# Shaping a minibinder against SKP1-like protein 1B

The binder covers a surface of SKP1-like protein 1B, from *Cryptomeria japonica*, made of several helices and their adjoining loops. Hydrophobic side chains lie there among polar and charged ones.

Target sequence: MAEERNVILLSSDNEQFHVEFEEALQMKYVKNVIKLQGDDKKFIKDSDSDRVLTVTNVSSSIFKKVIEYIRYHLEANKSNKPKEEVKNWDTQFVNVNEQILVNLLMAADFLDVSNLLDLLCQTVADKIKDLSPEQIRERFNIKNDFTPEEEDQIRREIQWAFD

Starting binder, a helical design of 70 residues: MERIIFYPLLKVLLSPEATEEELKELDEVLKQYMRENGIDPEEFEKDEELNEDIERIGRRIREAVERSRQ

Structure prediction before any mutation:
């Protein structure tokens, strides 16, 4: 079968993500696993229509954001969206707290989503480029914790991605 | 789990500009954080693949900072 159906990705917390084959190929980690399909009987025997891959290092909350990025950019390319519109979308996409940003960095690196990784690295660089080492420590080494209100705010900011 | 790598990444980002004393203090904070979360710091340091990933990402960010300052 030349065109494969959906790929099922399992997050570290065992949530299933159904992505189209074209979307899966944007994650080079997944692309390489698919290319080895002869060596992985699970892809061949789990379903005539689906491929399943477990990703042990990426939580469902972060996976949702990675998939959101991939889906937007595939659609934007197909629609020939103006570069300014795409840049504005990216700016809003990375408008998250630093902990989420770092988690996205690690996921983008592991899944090998080069465009996302470049965006995230530049975002962190822009945040720290004018800061002294002392200021960087204060910005990123916030004493141990969000208040309960801050934790709730962060949860609300990403809740739409879960449900 | 996801918070655990934040401090090692921060150490890599600060290392070119931080004093040796500042890096030692950050190391102590990192080790204490790991122990409080049930992570043995010596086992974490032995994970060469993870540490290489953290270093690679840190270098990319530092390079982006240098480009942005020019």
């Amino acid at each position: 079968m030349a065109e494969e159906r959906n790929v099922i990705l399992l997050s570290s917390d065992n949530e299933q993500f159904h992505v189209e084959f074209e979307e899966a190929l944007q994650m080079k980690y997944v692309k390489n696993v698919i290319k080895l399909q002869g060596d992985d009987k699970k892809f061949i025997k789990d379903s005539d229509s689906d491929r399943v891959l477990t990703v042990t290092n990426v939580s469902s909350s972060i996976f949702k954001k990675v998939i959101e990025y991939i889906r937007y950019h595939l659609e934007a390319n197909k629609s020939n969206k103006p570069k300014e519109e795409v840049k504005n979308w990216d700016t809003q996409f990375v408008n998250v707290n630093e902990q989420i940003l770092v988690n996205l960095l690690m996921a983008a690196d592991f899944l090998d989503v080069s465009n996302l990784l470049d965006l995230l690295c530049q975002t962190v660089a822009d945040k720290i480029k004018d800061l002294s080492p002392e200021q960087i420590r204060e910005r990123f080494n916030i004493k141990n914790d969000f208040t309960p209100e801050e934790e709730d705010q962060i949860r609300r900011e990403i809740q739409w991605a879960f449900d | 789990m996801e918070r655990i790598i934040f401090y090692p990444l921060l150490k890599v980002l600060l290392s070119p500009e931080a004093t040796e004393e500042e890096l030692k203090e950050l190391d102590e904070v990192l080790k204490q954080y790991m122990r409080e979360n049930g992570i043995d710091p010596e086992e974490f340091e032995k994970d060469e693949e993870l540490n290489e990933d953290i270093e690679r990402i840190g270098r990319r960010i530092r390079e982006a900072v240098e480009r942005s300052r020019q």

All structures and binding effects described here come from a computer model's assessment of the interface, not from measurement. Each round alters the working design, the best binder so far, and is compared with it. Changes always refer to binder residues.

## Helix 4 beside target M106 and D109

In round 1, what follows from I57A, at a helix 4 isoleucine that rests against target M106 and D109?

Predicted binding is reduced, so I57 stays. The altered binder cannot be placed on the target with confidence. Alanine is probably too short to fill the space that isoleucine occupies.

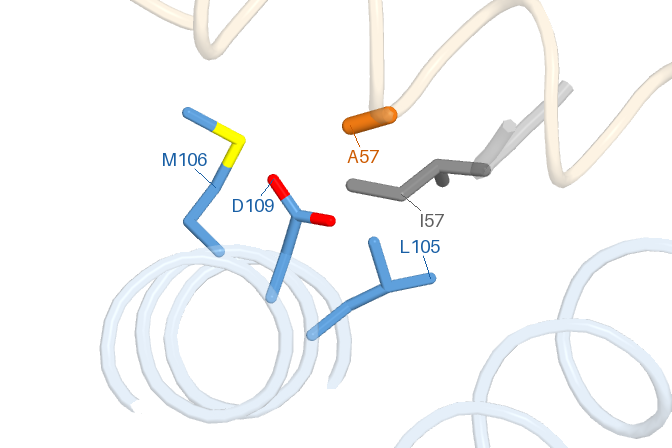
I57A beside target L105, M106 and D109, with the old side chain gray, the new one orange and target residues blue. Each close-up shows one of several predicted models, with close polar atoms joined by dashes; the description keeps to bonds found in a majority of the models.

Binder D53, also in helix 4, lies near the like charge of target D109. How does D53P fare in round 2?

It improves predicted binding and enters the working design. The proline only grazes target M106 and D109, while binder I54 gains contact with M106. Relief of charge repulsion is a likely reason, though proline may also reshape the local backbone.

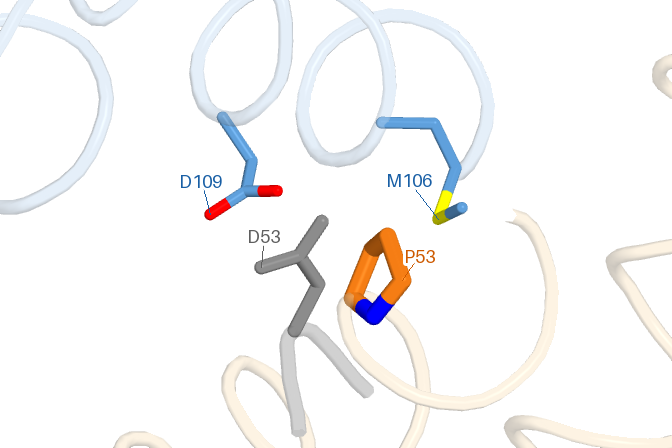
D53P with target M106 and D109.

## Around the rim of the interface

Round 3 combines K11R in helix 1, M34A in helix 2 and E52A in helix 4, all at residues without lasting target contact. What happens?

Predicted binding is essentially unchanged, and none is kept. The new side chains make no lasting contact either. The binder shifts, settling its P53 against target M106 and parting its E17 from target P133, effects that may offset each other.

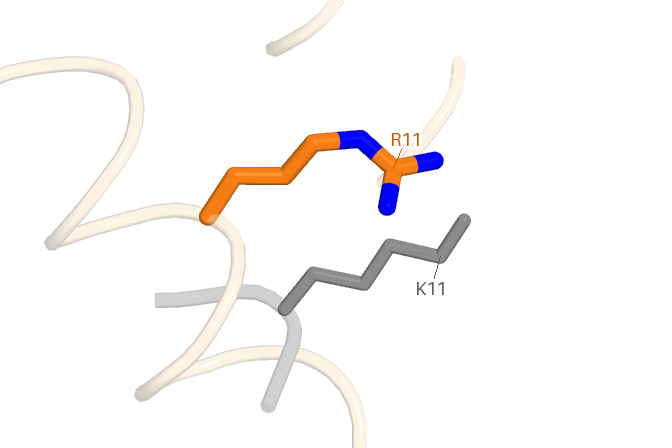
K11R, with no target residue near enough to be drawn.

Binder L26, in helix 2, has no consistent partner on the target. What does L26M do in round 4?

It leaves predicted binding about the same, and the working design keeps leucine. Methionine finds no partner either, so the swap seems to offer the interface nothing on its own.

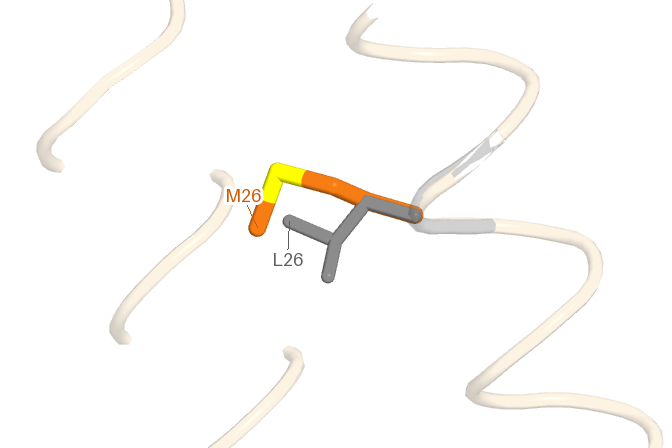
L26M, with the old binder laid onto the new pose and no target residue close enough to show.

In round 5, L26M comes with P8R in helix 1 and V29Q in helix 2. None of the old residues holds a contact with the target. What is the result?

Predicted binding is greatly improved, and all three changes are carried forward. In a shifted pose, binder M26 lies against target R137, binder Q29 brushes target I142 and K143, and binder R8 has no regular partner. Binder E2 gains packing against target Q99 and V102, and binder I5 against V102. Binder L9, E17 and I54 lose contact with target V102, P133 and M106, respectively.

Removing a proline may let helix 1 form more regularly, and glutamine may suit the partly polar target loop. No change can take sole credit, and round 4 shows that L26M alone is not enough.

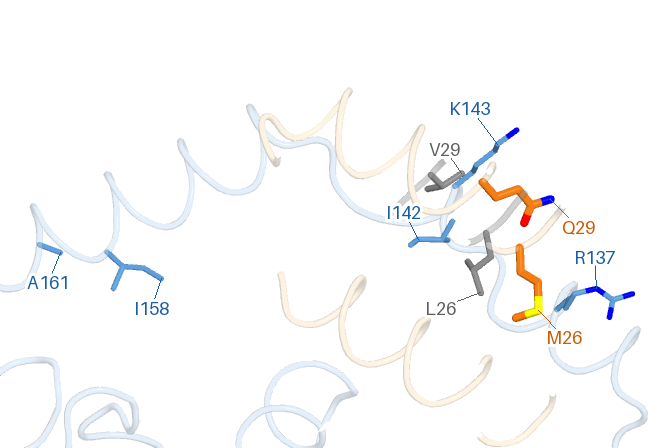
V29Q and L26M with target R137, I142, K143, I158 and A161.

## Helices 1 and 4 against the target's helices

Round 6 brings E2R, I61L and A64P. Binder E2, in helix 1, contacts target Q99 and V102 and hydrogen-bonds to target N103. In helix 4, I61 meets target C121 and V124, and A64 meets target Q122. How does the design respond?

Predicted binding is sharply reduced, and the set is dropped. No reliable pose emerges, so the new contacts are unknown. Proline could distort helix 4, leucine could fit differently from isoleucine, or the charge reversal could disturb helix 1, but the round cannot separate these possibilities.

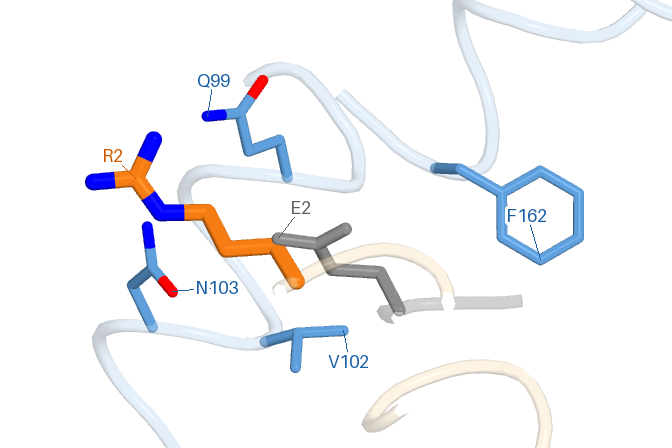
E2R with target Q99, V102, N103 and F162.

What if E2R is joined by F6Y and I57Y, as in round 7? Binder E2 has the same partners, F6 in helix 1 sits against target E98, V102 and F140, and binder I57 against target L105, M106 and D109.

There is a large reduction in predicted binding, and the working design stands. Again the binder's placement is uncertain. The tyrosines may crowd their sites or bury hydroxyl groups without partners. E2R is common to rounds 6 and 7, but neither isolates it.

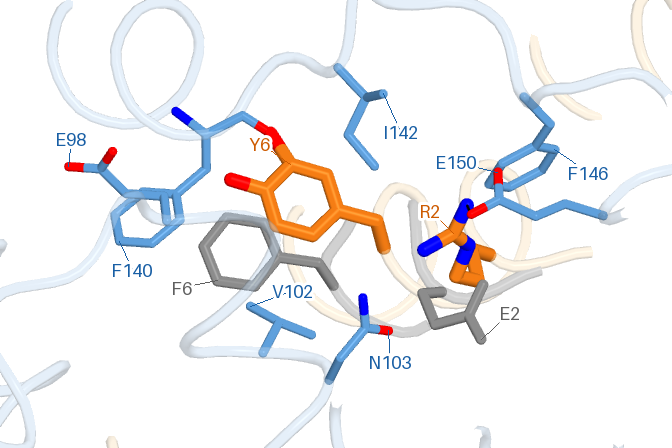
F6Y and E2R with target residues including E98, V102, N103 and F140.

Binder I4, in helix 1, makes only glancing contact with target I142. Where does I4V lead in round 8?

Predicted binding holds about level, and isoleucine remains. Valine skims the same residue, suggesting that the extra carbon contributes little.

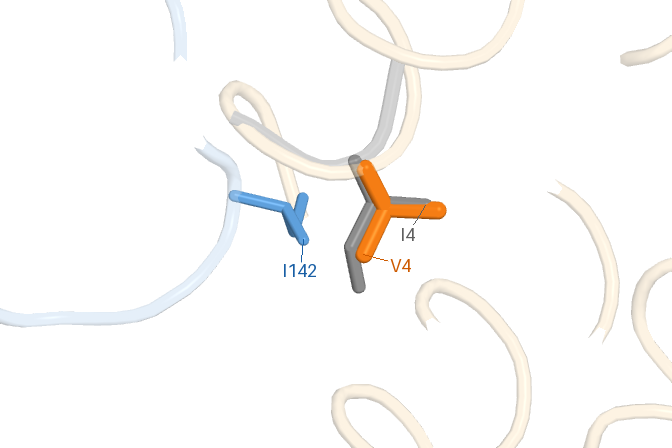
I4V next to target I142.

Round 9 tries F6N, E17Y and A64P. Binder F6 contacts target E98, V102 and F140, E17 in helix 1 just reaches target P133, and binder A64 rests on target Q122. What comes of this combination?

It greatly reduces predicted binding and is not kept. Binder N6 hydrogen-bonds to target Q99, binder Y17 lies against target P133, and binder P64 scarcely reaches target A125. Binder I54 regains target M106, but binder E2 and I5 leave target V102, and binder E22 no longer packs against target R137. The new contacts probably cannot make up for a missing aromatic ring, a proline within helix 4, or both.

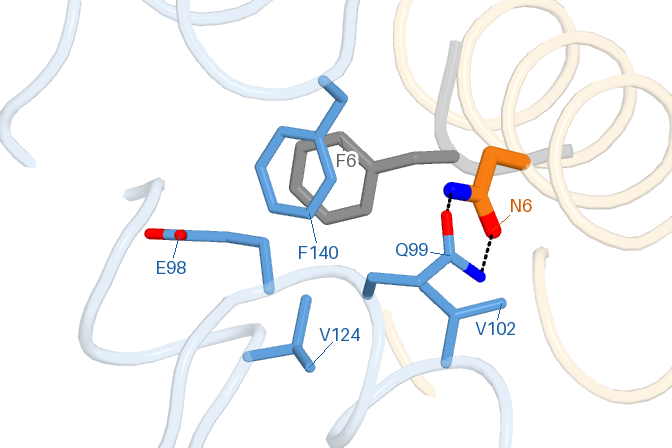
F6N with target E98, Q99, V102, V124 and F140.

Binder I5, in helix 1, leans on target V102. What is the effect of I5Q in round 10?

Predicted binding is much reduced, so isoleucine is retained. Glutamine contacts target M106 instead. Binder E2, M26 and P53 lose their packing with target V102, R137 and M106, respectively, although binder E17 gains target P133 and binder I54 gains target M106. A polar amide is likely a poor partner for valine, and the scattered differences suggest that I5 helps seat the whole binder.

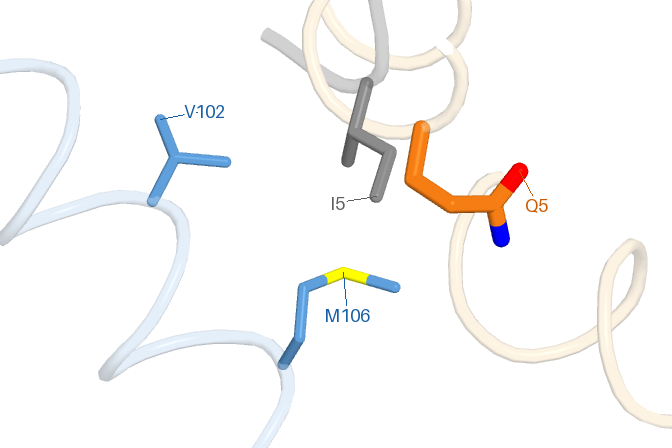
I5Q with target V102 and M106.

Farther along helix 1, L14 touches target P133 and I136. How does L14A turn out in round 11?

With alanine, predicted binding is reduced, and leucine stays. Binder A14 still meets target P133 but not I136, while binder Y7 gains target F140. The smaller side chain presumably covers less of this hydrophobic patch.

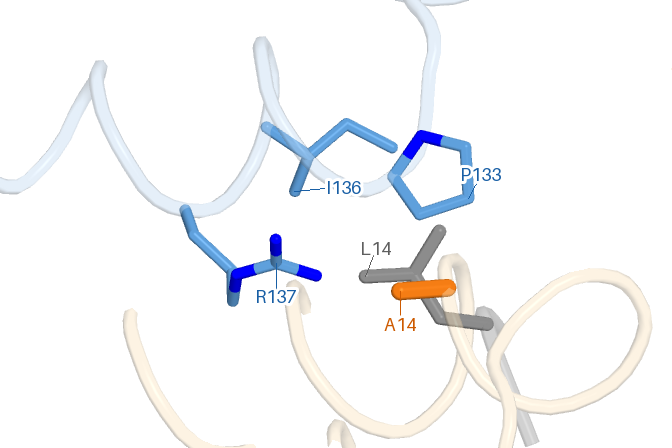
L14A with target P133, I136 and R137.

Round 12 makes L9M, at a helix 1 leucine in faint contact with target L105. What happens to predicted binding?

It is improved, and M9 joins the working design. The methionine nestles against target M106. Binder F6 also gains target V124, binder Y7 gains target N141, and binder L30 gains target I142. A longer, flexible hydrophobic chain may reach surface that branched leucine cannot, letting other residues settle closer.

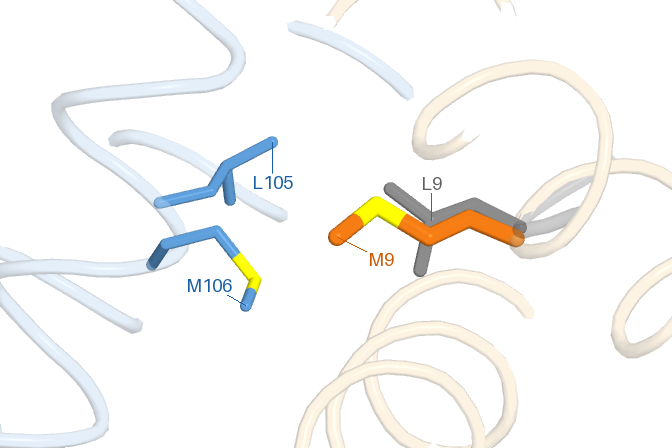
L9M with target L105 and M106.

## Helices 1 and 2 along target P133 to I142

Binder Y33, in helix 2, lies against target I142. What does Y33M bring in round 13?

Predicted binding is about unchanged, and tyrosine is kept. Methionine only brushes target F140. Binder Y7 trades target N141 and I142 for F140, and binder I5 loses target M106. Meanwhile binder E22 meets target P133, and binder E25 forms a salt bridge with target R137. The gains and losses may roughly cancel.

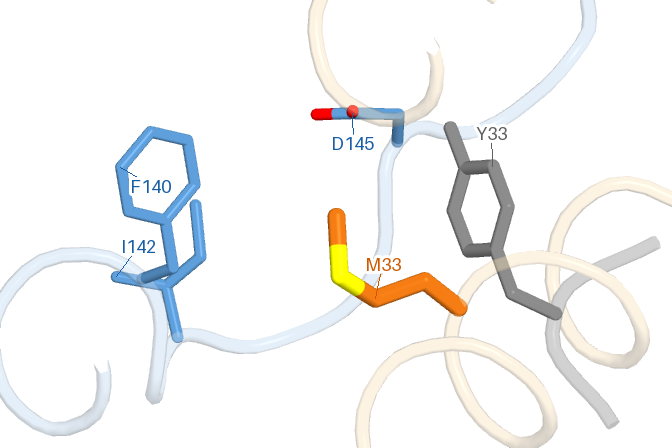
Y33M with target F140, I142 and D145.

Round 14 groups L14V, Y33M and E36Q. Binder L14 contacts target P133 and I136, binder Y33 contacts target I142, and E36 in helix 2 has no stable partner. How does the trio compare?

Predicted binding stays much the same, so none is adopted. Binder V14 keeps only target P133, binder M33 rests on target F140, and binder Q36 grazes target I142. Binder Y7 leaves target N141 and gains target I136 and F140, while binder R3 and I5 lose target I142 and M106, respectively. Valine gives up I136 just as alanine does in round 11, but its greater bulk, or the new Y7 contact there, may compensate.

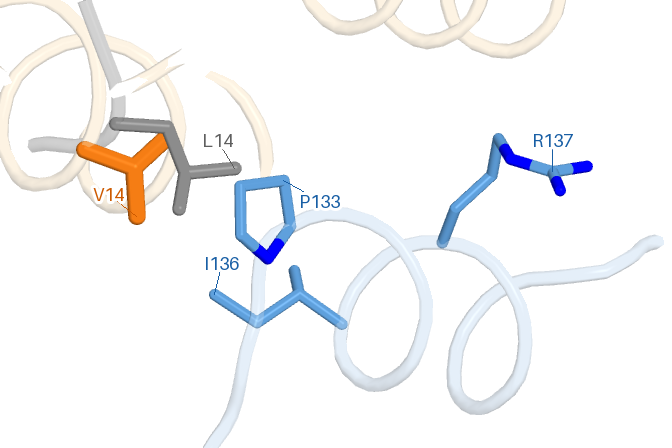
L14V with target P133, I136 and R137.

Binder I4 still only skims target I142. With M9 now present, what does I4V do in round 15?

Once more predicted binding is effectively unchanged, and I4 stays. Valine makes the same light contact, which fits a peripheral role for this position.

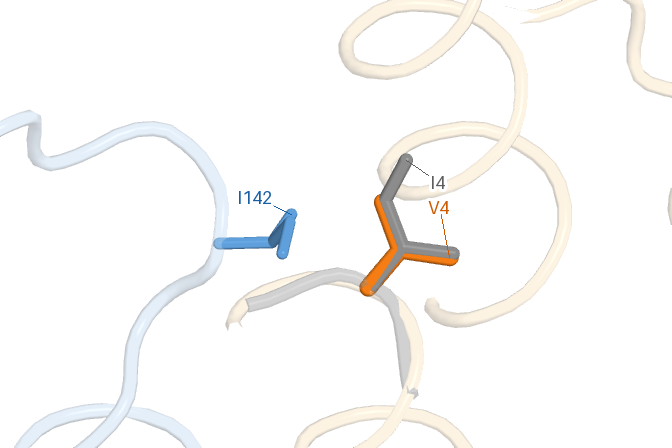
I4V beside target I142.

In round 16, what follows from L30R, at a helix 2 leucine that sits against target I142?

Predicted binding is strongly reduced, and the change is discarded. Arginine finds no lasting partner, and binder R3 and Y33 also lose target I142. Those two contacts disappear in round 14 without net cost, so the likelier cause is position 30 itself, where a charged group replaces hydrophobic packing.

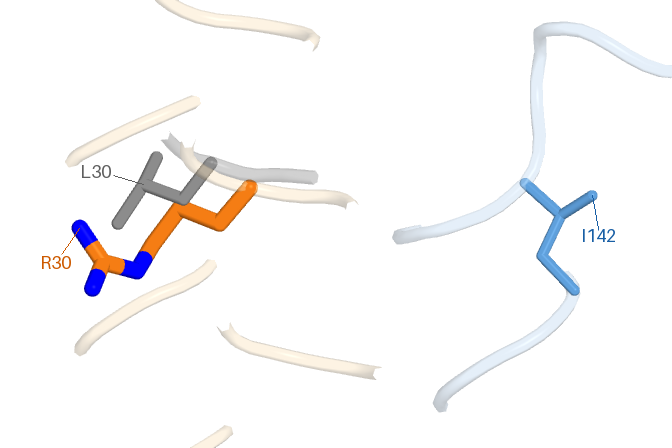
L30R with target I142.

## The whole interface

The best design overall comes from round 12 and carries P8R, L9M, L26M, V29Q and D53P. Its predicted binding is greatly improved over the start, and its interface is modelled with confidence.

Final sequence: MERIIFYRMLKVLLSPEATEEELKEMDEQLKQYMRENGIDPEEFEKDEELNEPIERIGRRIREAVERSRQ

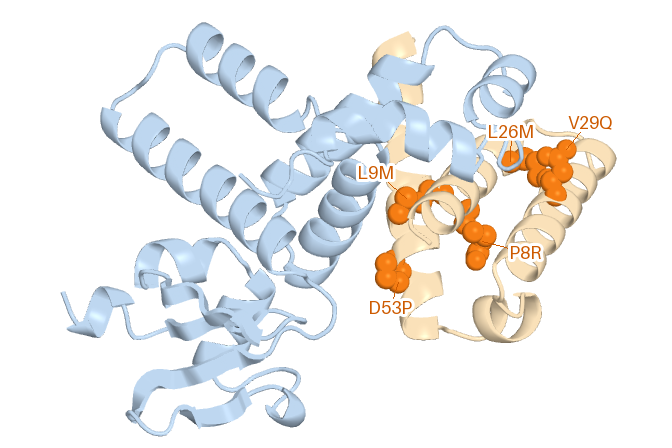
The final complex, with the target pale blue, the binder pale orange and side chains that differ from the start as orange spheres.

The predictions favor a hydrophobic center built from binder helices 1 and 4. Single changes support isoleucine at position 5 against target V102, methionine at 9 against target M106, leucine at 14 against target P133 and I136, and isoleucine at 57 against target L105 and M106. They also support leucine at 30, in helix 2, against target I142. Binder F6 and I61 add hydrophobic packing, though they are changed only in groups. Binder R8, M26 and Q29 are favored as a set, and uncharged proline is preferred to aspartate at 53.

Polar contacts surround this center in the model. Binder E2 hydrogen-bonds to target N103, and binder E22, R56 and R60 form salt bridges with target R137, D109 and D118, respectively, although none of these is tested alone. Binder position 4 tolerates valine, and 33 tolerates methionine.

The predictions disfavor alanine at binder positions 14 and 57, polar glutamine at 5, charged arginine at 30, and an acid at 53 facing target D109. Combinations that reverse the charge of binder E2, replace its F6 or put proline at 64 are also best avoided, though the cost of each change alone is unknown.